Reshaping a nanobody against biotin carboxyl carrier protein

A tyrosine near the end of the target's chain marks one edge of this binding site, offering both an aromatic ring and a backbone open to hydrogen bonding. Beyond it lie short strands and loops dotted with hydrophobic side chains. The target is the biotin carboxyl carrier protein of a bacterial acetyl-CoA carboxylase, and the binder is a nanobody. All structures and rankings here come from computation, and no affinity has been measured.

Target sequence: MGTFYAASAPDAAPFVQVGDHVKKGQTVCLMEAMKMMNEVQAPCDCVIEEILQEDGALVSFGEPLLRYREG

Starting nanobody: EVQLVESGGGVVQPGGSLRLSCAASGSSVSGNEVAWYRQAPGKQRELVALIYSSGSINSADSVKGRFTISRVNAKDTVYLQMNSLRPEDTALYYCYMIDFSDGLISFYWGQGTLVTVSS

Residues are numbered sequentially along each chain, without an antibody numbering scheme. At the start, the nanobody's CDR3 loop makes most of the contacts, and its backbone hydrogen bonds to the target's Gly62, Leu65, Leu66 and Tyr68. CDR1 and CDR2 reach the target around Gln41 and Pro43, while the framework covers the target's Ala33, Met34, Met36 and Phe61. Each design below mutates the running best and is compared with it.

Ser53Pro, in CDR2, ranks about level with the starting nanobody, which remains the running best. Serine rests against the target's Pro43, and proline does the same. This contact apparently depends neither on the hydroxyl nor on a flexible backbone.

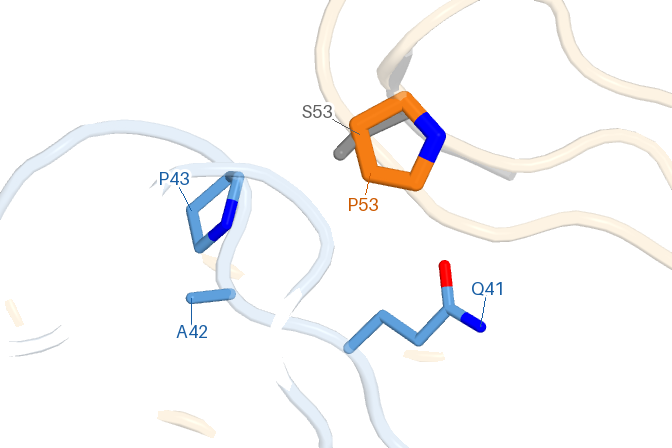
Ser53Pro beside the target's Gln41, Ala42 and Pro43, with the old side chain in gray, the new one in orange and target residues in blue. Throughout, dashed lines are the polar contacts of just the one model drawn; the description keeps to bonds found in a majority of the models.

Tyr52Leu, next door, also leaves the ranking essentially unchanged and is not kept. Tyrosine lies against the target's Gln41, whereas the shorter leucine finds no lasting partner. The nanobody's Glu33 loses its hydrogen bond to that glutamine's backbone, and its Phe100 and Phe107 leave the target's Val40 and Met1, respectively. These contacts seem to contribute little.

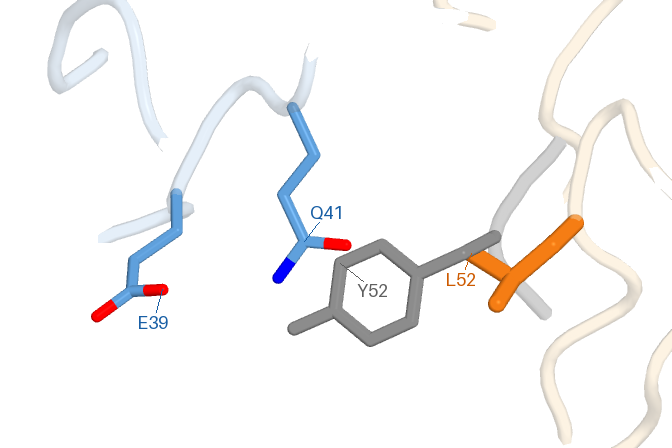
Tyr52Leu with the target's Glu39 and Gln41.

Phe100Ile ranks worse. This CDR3 phenylalanine touches the target's Val40, Pro43 and Tyr68, and its backbone hydrogen bonds to Tyr68. With isoleucine, the complex cannot be modelled reliably, so the new contacts are unknown. A compact, branched side chain may be a poor substitute for a broad, flat ring.

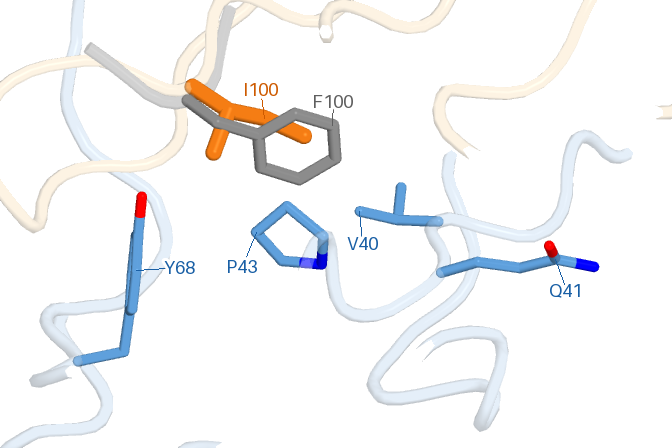
Phe100Ile with the target's Val40, Gln41, Pro43 and Tyr68.

Tyr52Arg/Tyr96Arg/Gly103Asp ranks better and becomes the running best. Both arginines turn packing into hydrogen bonding, Arg52 in CDR2 with the target's Gln41 and Arg96 in CDR3 with its Asn38. Arginine's donor groups are natural partners for such amides. Asp103, also in CDR3, retains glycine's backbone bond to the target's Tyr68. Elsewhere, the nanobody's Phe107 gains contact with Asn38, while its Glu33, Ser53 and Phe100 let go of the target's Gln41, Pro43 and Val40, respectively. Because the mutations arrive together, none can be credited alone.

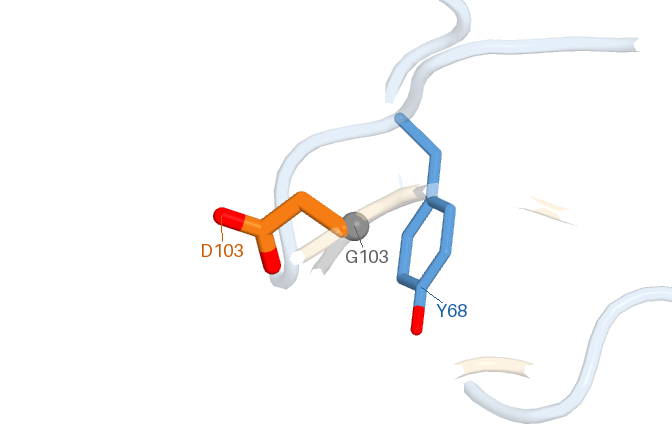
Gly103Asp with the target's Tyr68.

Phe100Ile/Leu104Tyr/Ile105Trp ranks far worse and yields no dependable model of the complex. In the running best, CDR3's Leu104 lies on the target's Pro64 and Arg67, while Ile105 sits against Leu66 and Tyr68 and forms backbone bonds with Leu65 and Leu66. Larger rings could crowd this close pairing, but Phe100Ile has already fared poorly alone, so the blame cannot be apportioned.

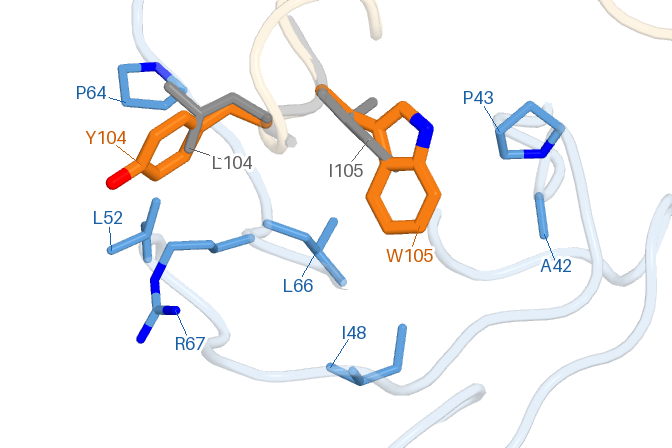
Leu104Tyr and Ile105Trp amid target residues including Leu52, Pro64, Leu66 and Arg67.

Ile105Leu ranks far worse, although it merely moves a methyl branch. The backbone bonds survive, but the side chain shifts from the target's Leu66 and Tyr68 to Val40, Leu65 and Leu66. Losing the tyrosine contact may matter, as may isoleucine's greater preference for an extended backbone, though the contacts alone hardly explain so large a drop.

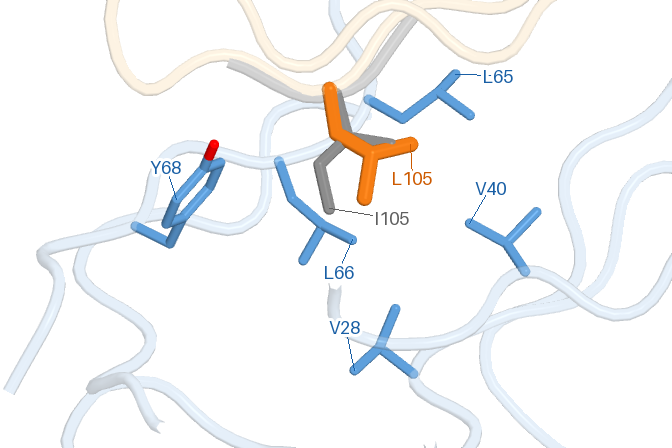
Ile105Leu with the target's Val28, Val40, Leu65, Leu66 and Tyr68.

Asp103Gln makes no real difference to the ranking, so aspartate stays. Glutamine preserves the backbone bond to the target's Tyr68 and adds packing against that residue. Glycine, aspartate and glutamine all make this bond, which suggests that the position works mainly through its backbone and needs no negative charge.

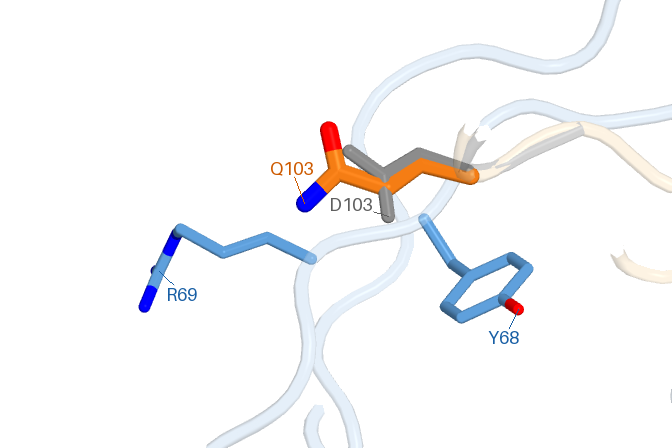
Asp103Gln with the target's Tyr68 and Arg69.

With Phe107Leu, in CDR3, the design ranks better and takes over as the running best. Like phenylalanine, leucine contacts the target's Met31 and Asn38 and forms a backbone bond with Gly62, but it also meets Phe61. In the nanobody's framework, Trp109 gains contact with the target's Met34, while Tyr37 loses a hydrogen bond to Asn38. The smaller hydrophobic side chain may settle more comfortably here than a rigid ring.

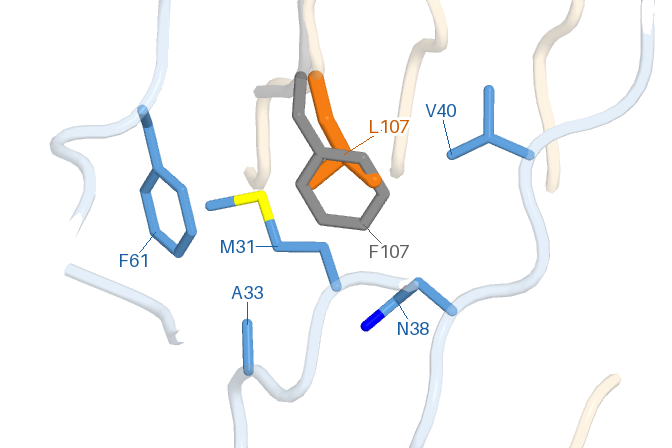
Phe107Leu with the target's Met31, Ala33, Asn38, Val40 and Phe61.

Phe100Asp ranks far worse. The phenylalanine it replaces covers the target's Pro43 and forms a backbone bond with Tyr68, and without it no trustworthy binding arrangement emerges. A short carboxylate probably cannot replace the ring's nonpolar surface, and it would be costly to shield from water.

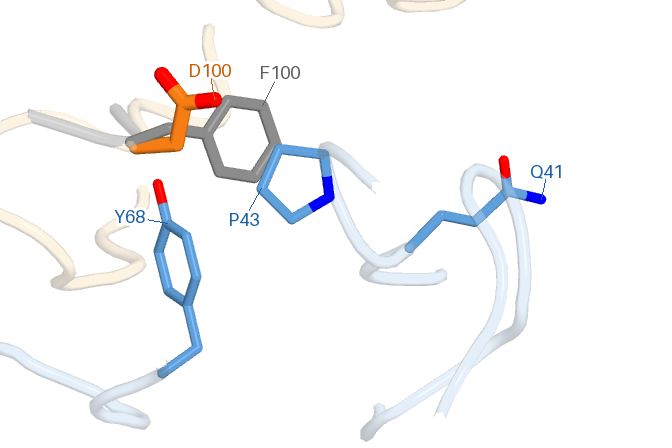
Phe100Asp with the target's Gln41, Pro43 and Tyr68.

Leu104Lys/Ile105Asn/Tyr108His likewise ranks far worse, with the nanobody's placement left uncertain. All three mutations make CDR3 more polar, where Leu104 meets the target's Pro64 and Arg67, Ile105 its Leu66 and Tyr68, and Tyr108 its Gly62. Lost hydrophobic packing is a plausible cause, and lysine might also be repelled by Arg67, but the individual effects cannot be separated.

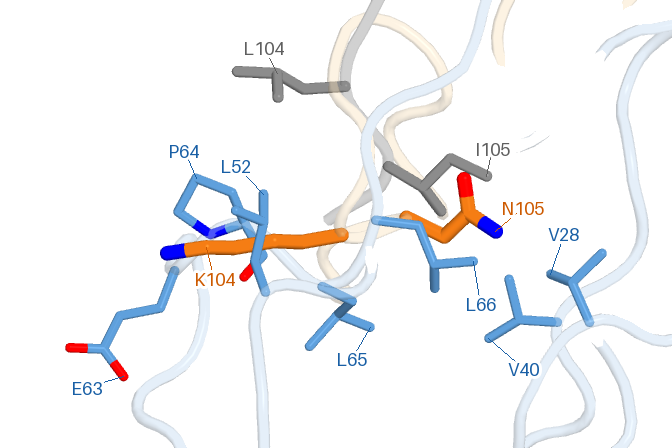
Leu104Lys and Ile105Asn, laid onto the earlier design's pose, near target residues including Val40, Pro64, Leu65 and Leu66.

Phe100Leu ranks far worse than the running best. Leucine still touches the target's Pro43 and keeps the backbone bond to Tyr68, so the contacts do not account for the result. Taken with isoleucine and aspartate, it suggests that this position needs the size or flatness of a ring as well as hydrophobicity.

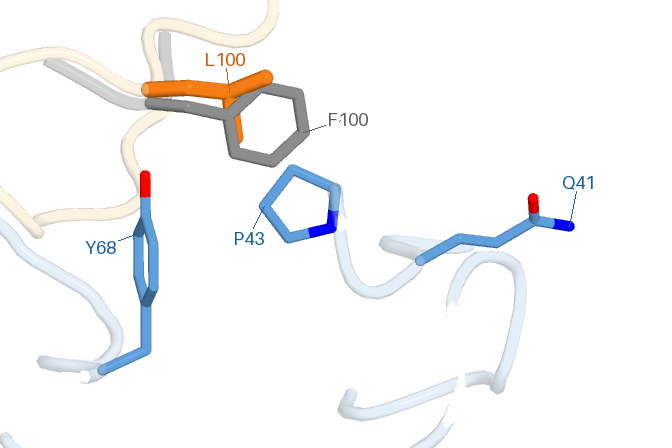
Phe100Leu with the target's Gln41, Pro43 and Tyr68.

Tyr108Leu ranks better and is carried forward as the running best. At this end of CDR3, tyrosine and leucine both lie against the target's Gly62, and the unchanged contact leaves the gain unexplained. Glycine exposes the target's backbone to close approach, and the ring and hydroxyl seem unnecessary for covering it.

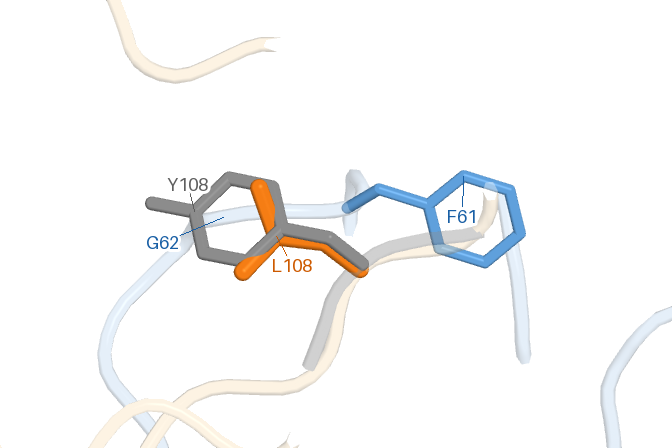
Tyr108Leu with the target's Phe61 and Gly62.

For Ile98Arg, the ranking is far worse. This CDR3 isoleucine makes a hydrophobic contact with the target's Val40, whereas the arginine design has no reliably predicted position on the target. A long, charged side chain is probably hard to accommodate against valine, which offers it no polar partner.

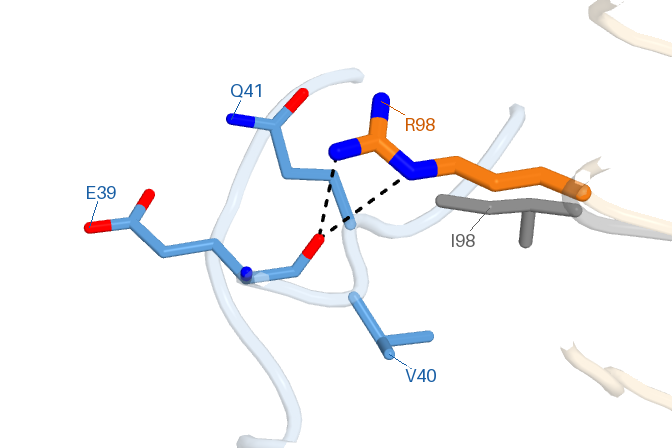
Ile98Arg with the target's Glu39, Val40 and Gln41.

Ile98Leu ranks worse too. Leucine maintains the contact with the target's Val40, but the nanobody's Ile105 slips off the target's Leu66, and its Leu107 off Phe61. Isoleucine's particular shape may therefore help hold the rest of CDR3 in place.

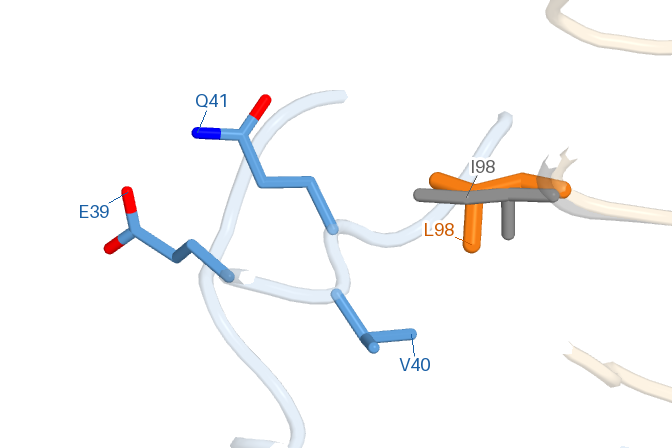
Ile98Leu with the target's Glu39, Val40 and Gln41.

Shortening a CDR3 side chain with Leu107Val gives a design that ranks worse. Valine keeps the backbone bond to the target's Gly62 and the contact with Met31, but no longer reaches Asn38 or Phe61. Leucine appears to strike a balance, with less bulk than phenylalanine and more reach than valine.

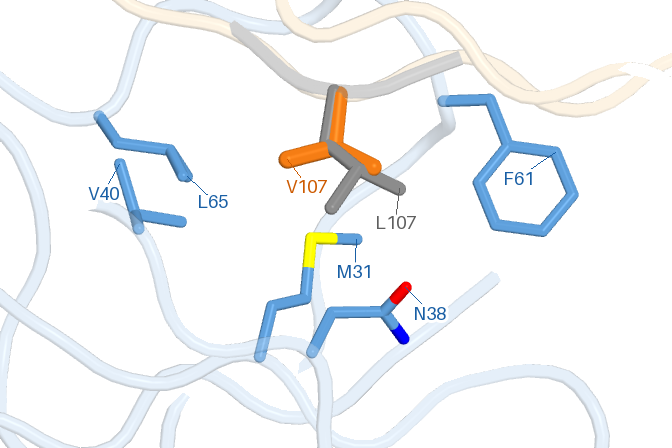
Leu107Val with the target's Met31, Asn38, Val40, Phe61 and Leu65.

Phe100Leu, now in the background containing Leu108, again ranks far worse. Here phenylalanine packs against both Pro43 and Tyr68 of the target, while leucine retains only the Pro43 contact and the backbone bond. The nanobody's Ile98, Ile105 and Leu107 also lose the target's Val40, Leu66 and Phe61, respectively. The ring may help seat the whole loop.

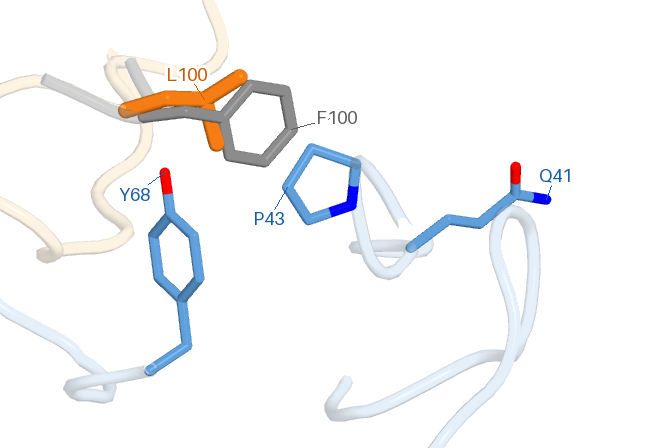
Phe100Leu in the Leu108 background, with the target's Gln41, Pro43 and Tyr68.

The best design overall is Tyr52Arg/Tyr96Arg/Gly103Asp/Phe107Leu/Tyr108Leu. It ranks far better than the starting nanobody, and its interface is predicted with confidence.

Final nanobody: EVQLVESGGGVVQPGGSLRLSCAASGSSVSGNEVAWYRQAPGKQRELVALIRSSGSINSADSVKGRFTISRVNAKDTVYLQMNSLRPEDTALYYCRMIDFSDDLISLLWGQGTLVTVSS

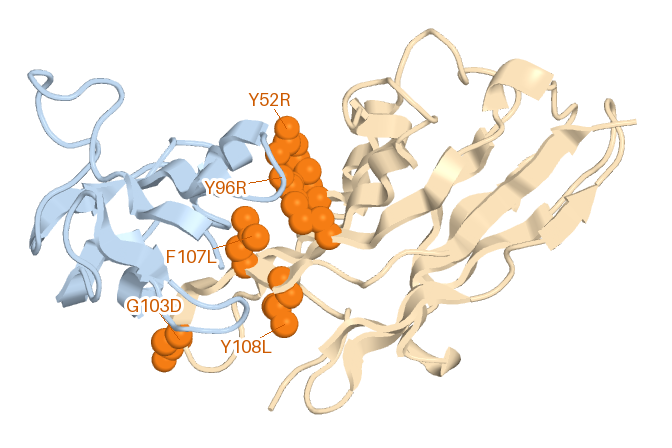
The whole final complex, with the target in pale blue, the nanobody in pale orange and side chains that differ from the start as orange spheres.

Against this target, the predictions favor a CDR3 that hydrogen bonds through its backbone to the target's Gly62, Leu65, Leu66 and Tyr68, supported by closely fitted hydrophobic side chains. Among the residues tried, the nanobody does best with phenylalanine at 100 against the target's Pro43 and Tyr68, isoleucine at 98 against Val40, and isoleucine at 105 against Leu66 and Tyr68. Leucine is preferred at 107, against the target's Met31, Asn38 and Phe61, and at 108, over Gly62.

The nanobody's Arg96 supplies a hydrogen bond to the target's Asn38, though its separate value is untested. The same holds for Leu104's packing on the target's Pro64 and Arg67, and for the framework's Tyr37, Arg45 and Trp109 around the target's Met34, Met36 and Phe61. Nanobody positions 52, 53 and 103 look more tolerant. The predictions argue against putting charge at 98 or 100, giving up the ring at 100, shortening 107 to valine, or treating leucine as interchangeable with isoleucine at 98 or 105.